Engineer: The target is a nuclear transport factor 2 family protein from Flavobacteriaceae.

Target sequence: MKKVIFMLAAIVLVASCQEKATPPMEEEMVNPAMEKFQMNVETTKAFLAAFSTNDSTNMESFVTDDFIWSPPSVGQDSLSKEEWMTAMKGFMKAYSDKELTDAQFYAGLGEDQQPNGDVRVYGLWKSKFASSGKDSRLKYYAVYFFNDEGKIVHQADWYDTADLTKEF

Starting nanobody, numbered sequentially along the chain: QVQLVESGGGMVQPGGSLRLSCAASGFKFKLYLMSWVRRAPGKGPEWVSTIVGGISNADYADSVKGRFTISRDNAKNTLYLQMNSLKPEDTALYYCAKDDPDTDSPYDYWGQGTQVTVSS

In silico complex, binder last:
Amino acid sequence: MKKVIFMLAAIVLVASCQEKATPPMEEEMVNPAMEKFQMNVETTKAFLAAFSTNDSTNMESFVTDDFIWSPPSVGQDSLSKEEWMTAMKGFMKAYSDKELTDAQFYAGLGEDQQPNGDVRVYGLWKSKFASSGKDSRLKYYAVYFFNDEGKIVHQADWYDTADLTKEF
Amino acid sequence: QVQLVESGGGMVQPGGSLRLSCAASGFKFKLYLMSWVRRAPGKGPEWVSTIVGGISNADYADSVKGRFTISRDNAKNTLYLQMNSLKPEDTALYYCAKDDPDTDSPYDYWGQGTQVTVSS
């Protein structure tokens, strides 16, 4: 009985010292939704890098066959994968030295306010017009919607389209 | 079949203004970058301006920057060039050009052109 009481007291003292012990890094392993989000962020970064380097084949490899694109312009509804690739190749020709700077990545949330695997991206595109070499800047917000296999099923973009809709 | 039809050219005195139009058909206009190119008498093609589809960015040759404004109306499949403060050196045949995303050249399709003549 005295040995058991001494062991209980030692356990209590050791528990007090263990307040400095490693917090449970393993709790991140217990949260599958956050793990999926982190994996999908890496996919989104690779996708954006493929665009930056004009690697249209690699860029296309990150999306599904039924992928849709929602550009920011009113009247440009959900565009097909083929329409999207046409537009992306156009951007690749028009701009050089493309870099998404100040990029921040946040989880998409479901109706239950939990991470749903989707990725929200904020940043500033810095590039040059290929034709003149002049600097170009574009404030960028996008949502990348993912399936359970880690492929992008939908890209929705928000950026300034004022010149595209200007009427005279 | 891609078709580009320019209009709005004419004769104008120095300091005047003109607005060129380009009616496009045979492709999904809003997906493509579009350009204006001009050819002065006895000279080769000179790039004037480009507007990228899907974003607000436009680019200009230094000789026209601040005087010319490129725009597009995707609902009407029409490209525009507003030309202000015109100079005699702006005298040229003006072409509307469509990008071909599978080539290195932004000028693979263009129309017949519209003549702009600036003289006193």

Analyst: All structures and binding outcomes here are computed predictions, not measurements.

Engineer: What does Asp59→Gly in the binder's CDR2 do?

Analyst: Predicted binding is far weaker. Asp59 rests against target Phe129 and hydrogen-bonds to target Ser131 and Ser132. Glycine has no side chain for that work, which may be why the variant cannot be placed reliably.

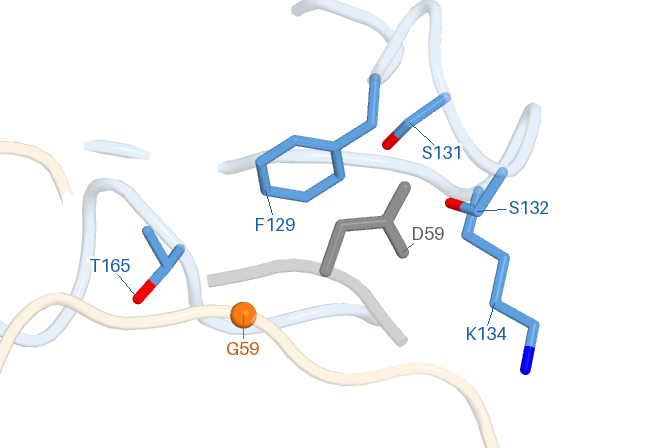
Asp59→Gly near target Phe129, Ser131 and Ser132, with the old side chain gray, the new residue orange and target residues blue. These views use one predicted model apiece and draw its polar contacts as dashes; only those that persist from model to model count as bonds in the text.

Engineer: And Lys28→Tyr in CDR1?

Analyst: It is predicted to be damaging. Lys28 forms a salt bridge with Glu83 on a target helix. The variant's pose is uncertain, but losing that charge pair is a plausible cause.

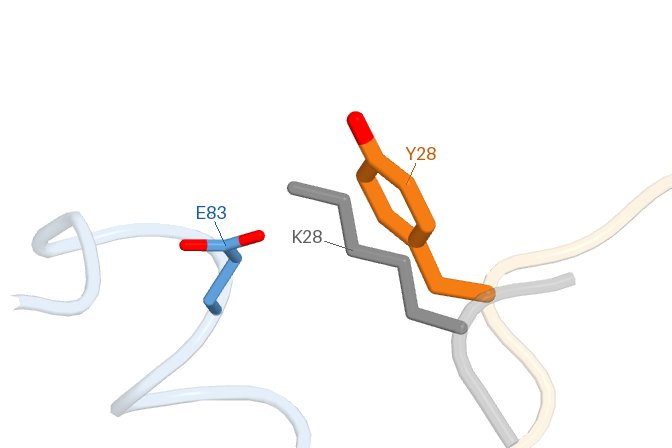
Lys28→Tyr beside target Glu83.

Engineer: How does Asp59→Asn fare?

Analyst: Predicted affinity is far lower, and no dependable pose emerges. Asparagine keeps aspartate's size but loses its charge, suggesting that the target serines favor a carboxylate as their hydrogen-bond acceptor.

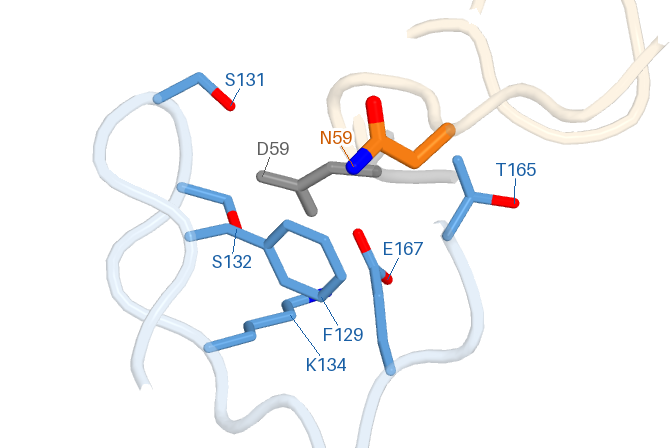
Asp59→Asn near target Ser131, Ser132 and Lys134.

Engineer: What about Gly53→Pro in CDR2 with Asp102→Ser in CDR3?

Analyst: The pair is predicted to be tolerated, without gain, so it is not kept. Either residue at 53 only grazes target Phe91. Ser102 gives up a salt bridge to target Lys89, which may be dispensable, though the substitutions could offset each other.

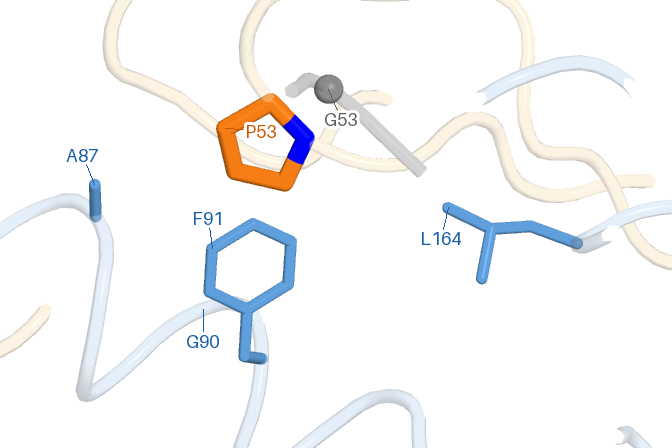
Gly53→Pro near target Gly90 and Phe91.

Engineer: And Thr103→Asp in CDR3?

Analyst: Predicted binding is essentially unchanged, and the starting sequence remains the working design. Both residues hydrogen-bond to target Lys93 through their backbone, so the side chain probably matters little.

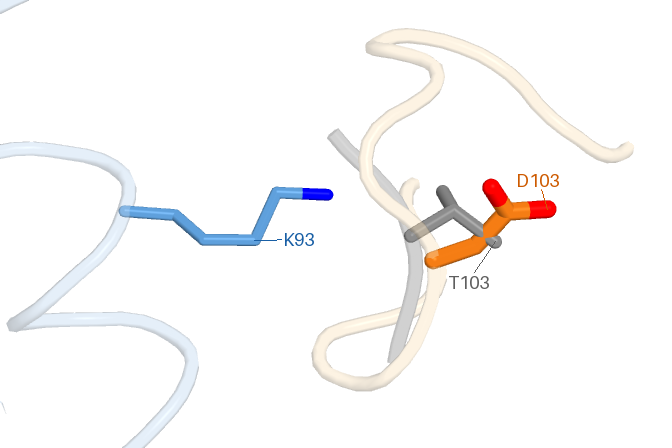
Thr103→Asp beside target Lys93.

Engineer: What happens with Ser56→Asn in CDR2?

Analyst: It is predicted to be advantageous and becomes the working design. Ser56 lies against target Asp160 and Thr161, pairing backbones with Asp160. Asn56 moves that hydrogen bond to Thr161, and binder Asn57 gains packing against target Tyr95. The benefit may come from reseating the loop.

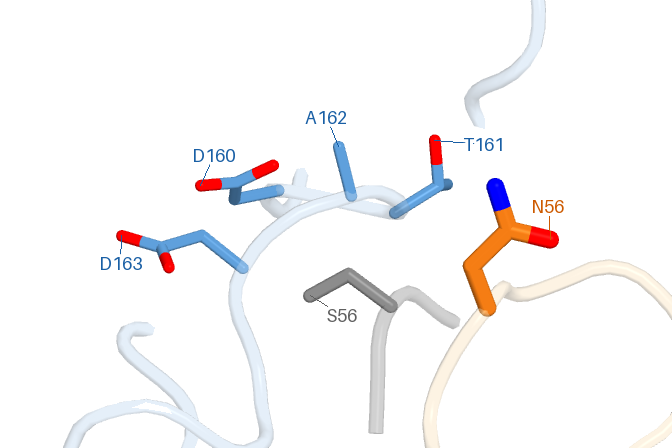
Ser56→Asn near target Asp160 and Thr161.

Engineer: How about Leu31→Arg in CDR1?

Analyst: The variant is far inferior by the score. Leu31 nestles against target Glu83 and Thr86, while the arginine variant has no trustworthy pose. Despite the nearby acid, this spot seems to prefer compact, nonpolar packing.

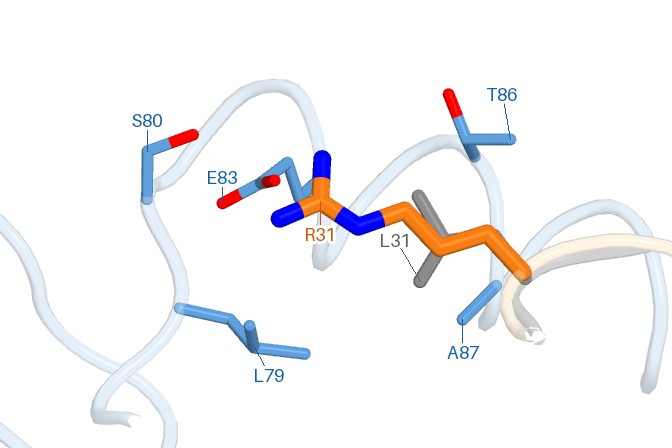
Leu31→Arg laid onto the earlier design's pose, near target Glu83 and Thr86.

Engineer: Suppose Lys28→Tyr comes with Val52→Phe in CDR2?

Analyst: Predicted binding is far weaker, with the pose unresolved. Tyrosine cannot keep the salt bridge to target Glu83, and phenylalanine may crowd target Phe91 and Tyr95, where valine fits. Tyr28 is already unfavorable in the starting design, so Phe52's share is unclear.

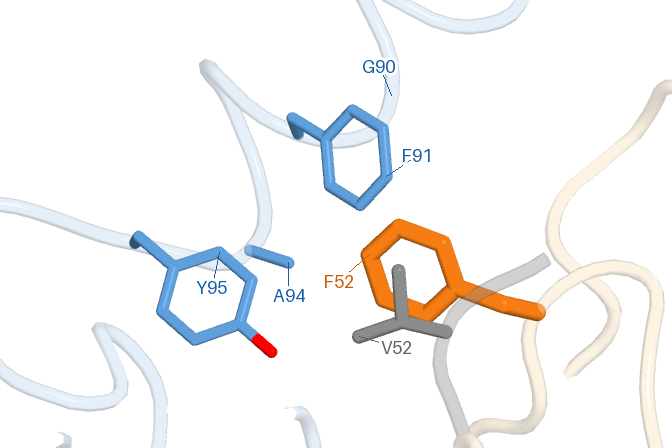
Val52→Phe near target Phe91 and Tyr95.

Engineer: What of Asn56→Tyr with Asp99→Asn in CDR3?

Analyst: Predicted affinity is lower. Tyr56 trades the backbone bond to target Thr161 for contact with target Ala162, and neutral Asn99 loses the salt bridge to target Lys93. Binder Leu31 and Asn57 also let go of target Thr86 and Ser136, respectively. Either substitution could be responsible.

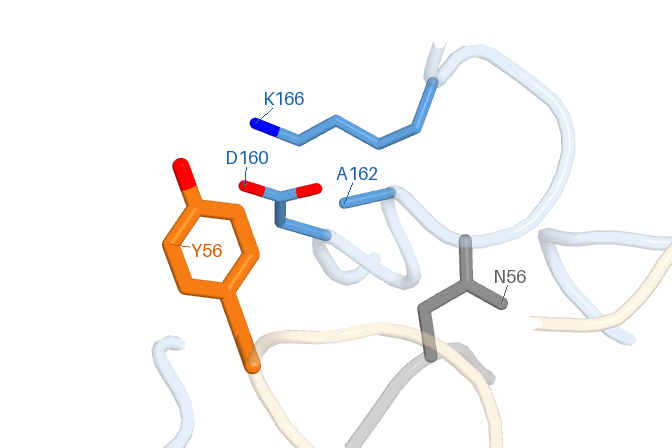
Asn56→Tyr near target Asp160 and Ala162, with the old binder laid onto the new pose.

Engineer: And Asp59→Trp?

Analyst: It is predicted to be severely damaging. In the working design, Asp59 adds a salt bridge with target Lys134 to its serine hydrogen bonds. A bulky, neutral ring presumably cannot replace that network, although the pose is too uncertain to tell.

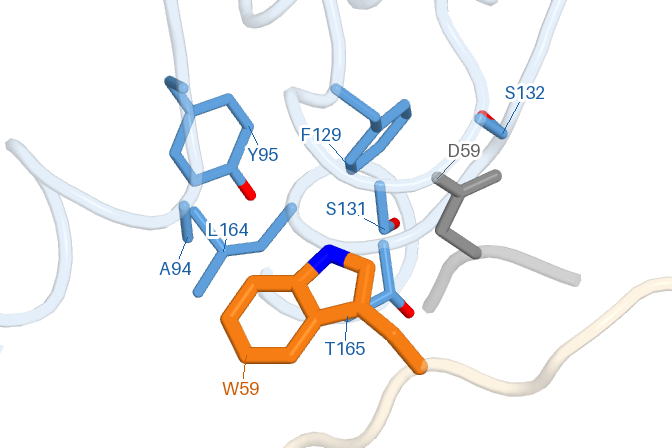
Asp59→Trp near target Phe129, Ser131 and Ser132.

Engineer: What does Gly54→Ile in CDR2 do?

Analyst: Predicted binding is far stronger, making this the working design. Glycine scarcely reaches the target, whereas isoleucine packs against target Trp69, Pro71 and Leu79, and its backbone hydrogen-bonds to target Gln76. Binder Leu31 and Ile55 gain contact with this nonpolar patch too. Covering it probably outweighs losses elsewhere, including binder Val52's contact with target Tyr95.

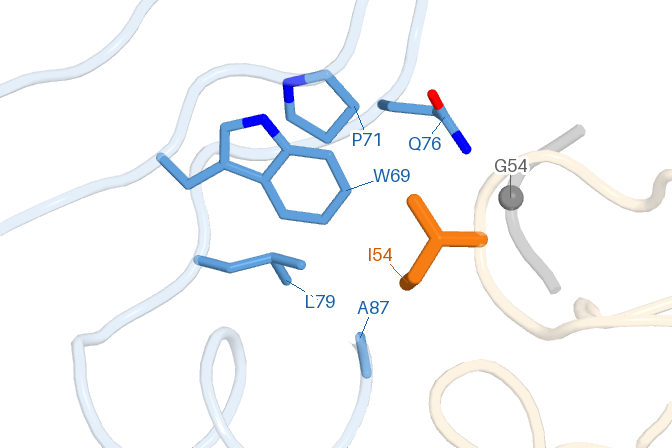
Gly54→Ile among target Trp69, Pro71, Gln76 and Leu79.

Engineer: What about reverting with Asn56→Ser?

Analyst: Predicted affinity is about the same, so Asn56 stays. It now only brushes target Thr165, and serine makes no lasting contact, while binder Ile55 loses touch with target Leu164. With Ile54 present, asparagine's earlier advantage seems to fade.

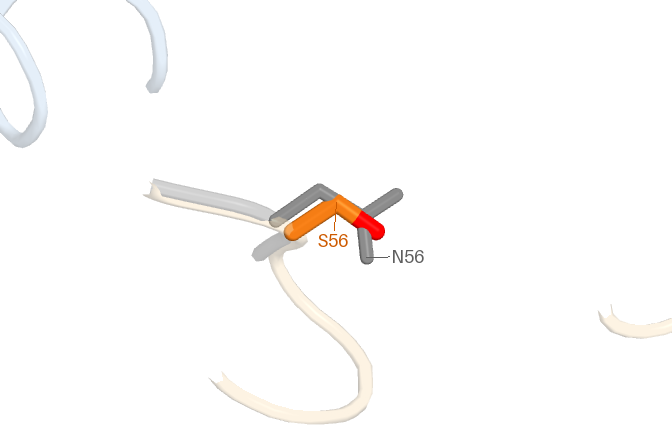
Asn56→Ser, with no target residue close enough to draw.

Engineer: How do Lys30→Ser in CDR1 and Ile54→Phe fare together?

Analyst: They are inferior by the score. Position 30 stays peripheral. Phe54 keeps isoleucine's packing partners and adds target Ala87, but lacks the backbone bond to target Gln76. Binder Leu31 and Ile55 lose some packing, though other contacts form. The ring may be too bulky, but its effect is not isolated.

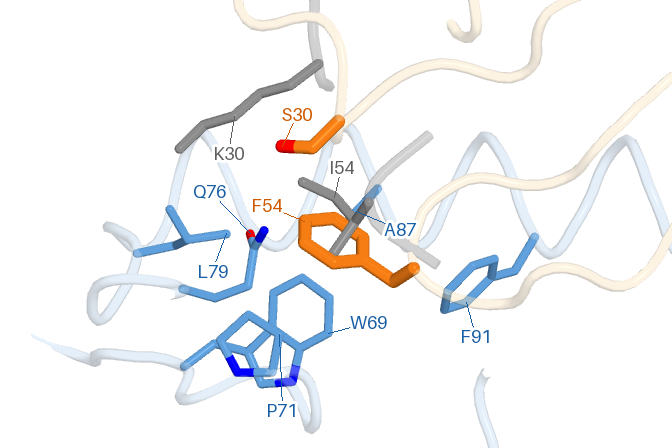
Ile54→Phe and Lys30→Ser, with target Trp69, Pro71, Gln76 and Leu79.

Engineer: And Asn57→Ser in CDR2 with Pro101→Val in CDR3?

Analyst: Predicted affinity is higher, and both enter the working design. Ser57 no longer packs against target Tyr95 but keeps the hydrogen bond to it. Val101 retains contact with target Lys89 and adds Thr86. Binder Val52 regains target Tyr95, and binder Ala58 and Asp59 gain hydrogen bonds to target Thr165 and Ser131, respectively. The fit may be closer overall, but neither substitution can be credited alone.

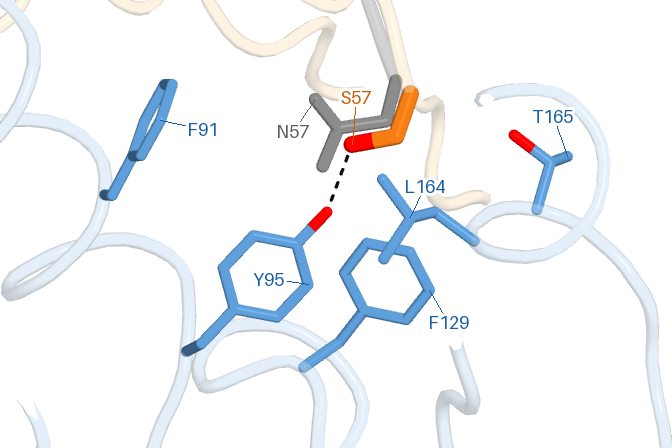
Asn57→Ser near target Tyr95, Leu164 and Thr165.

Engineer: What happens with Ile55→Val in CDR2?

Analyst: Predicted binding is weaker. Valine still meets target Phe91, Thr161 and Leu164, and adds Pro72, so its own contacts do not explain the result. Binder Val52 loses target Tyr95 and binder Asp59 its bond to target Ser131, hinting that the loop shifts.

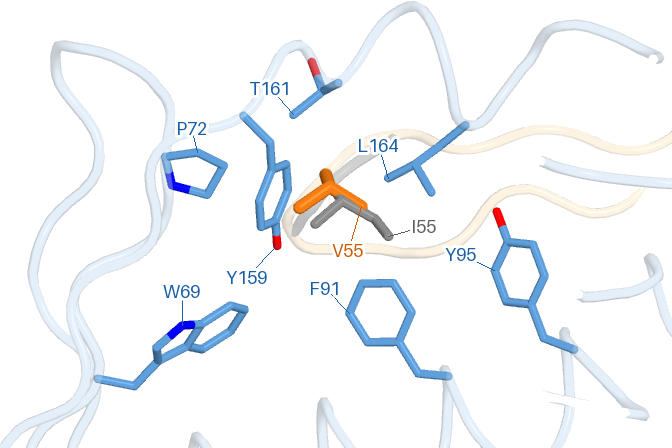
Ile55→Val among target Pro72, Phe91, Thr161 and Leu164.

Engineer: How about Asp100→Tyr in CDR3?

Analyst: It is predicted to be highly damaging. Asp100's backbone hydrogen-bonds to target Lys93, which Tyr100 hardly reaches. Aspartate may shape the loop for that bond or supply favorable negative charge near the lysine.

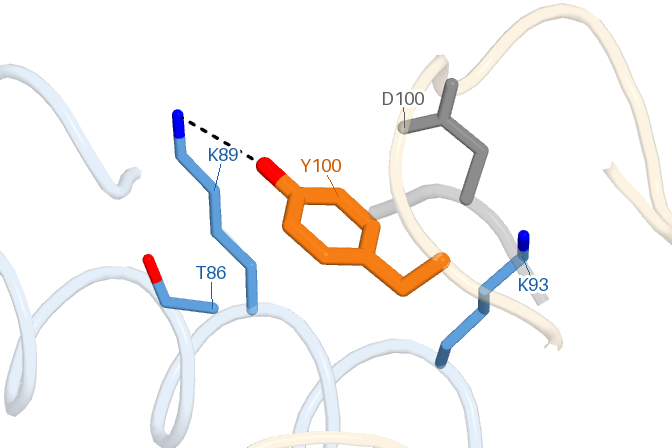
Asp100→Tyr near target Lys89 and Lys93.

Engineer: And Leu31→Asn?

Analyst: Predicted affinity is far lower, with no reliable placement. Leu31 now sits against target Leu79, Glu83 and Thr86. Asparagine is similar in size but polar, so, like arginine, it points to a need for hydrophobic packing here.

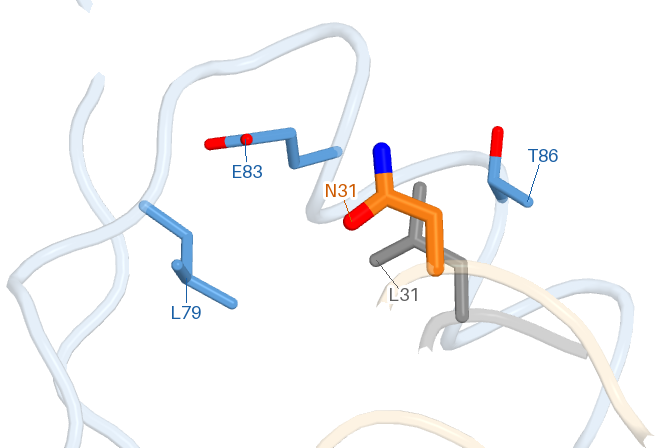
Leu31→Asn near target Leu79, Glu83 and Thr86.

Engineer: Which design is best overall?

Analyst: The one carrying Gly54→Ile, Ser56→Asn, Asn57→Ser and Pro101→Val. Its predicted binding is far stronger than the start's, and its interface is modelled with confidence.

Its sequence: QVQLVESGGGMVQPGGSLRLSCAASGFKFKLYLMSWVRRAPGKGPEWVSTIVGIINSADYADSVKGRFTISRDNAKNTLYLQMNSLKPEDTALYYCAKDDVDTDSPYDYWGQGTQVTVSS

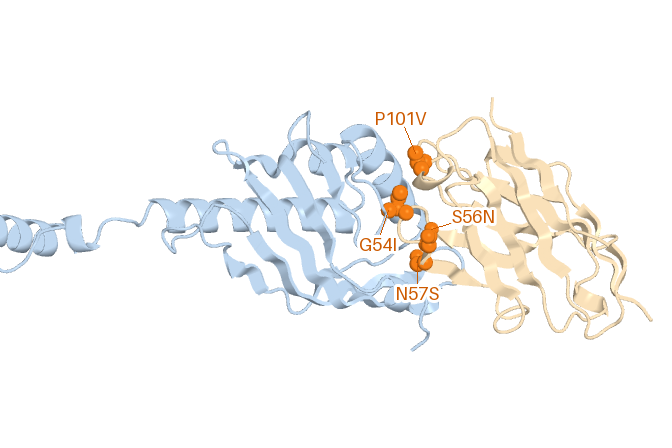
The final complex, with the target pale blue, the binder pale orange and side chains that differ from the start as orange spheres.

Engineer: What does this target want from a binder?

Analyst: The predictions favor an aliphatic core. Binder Ile54 covers target Trp69, Pro71 and Leu79, with binder Leu31 alongside. Binder Val52 and Ile55 meet target Phe91, with isoleucine preferred over valine at 55.

Around that core, they favor matched polar groups: binder Asp59 for target Ser131 and Ser132, binder Lys28 for target Glu83, and binder Asp99 and Asp100 around target Lys93. Binder Ser57 and Val101 are favored as a pair, while positions 53, 102 and 103 look more permissive.

They argue against replacing the carboxylate at binder position 59, putting polar residues at 31, or placing tyrosine at 28 or 100. Aromatic rings at 52, 54 and 56 also look risky, though that evidence comes only from paired substitutions.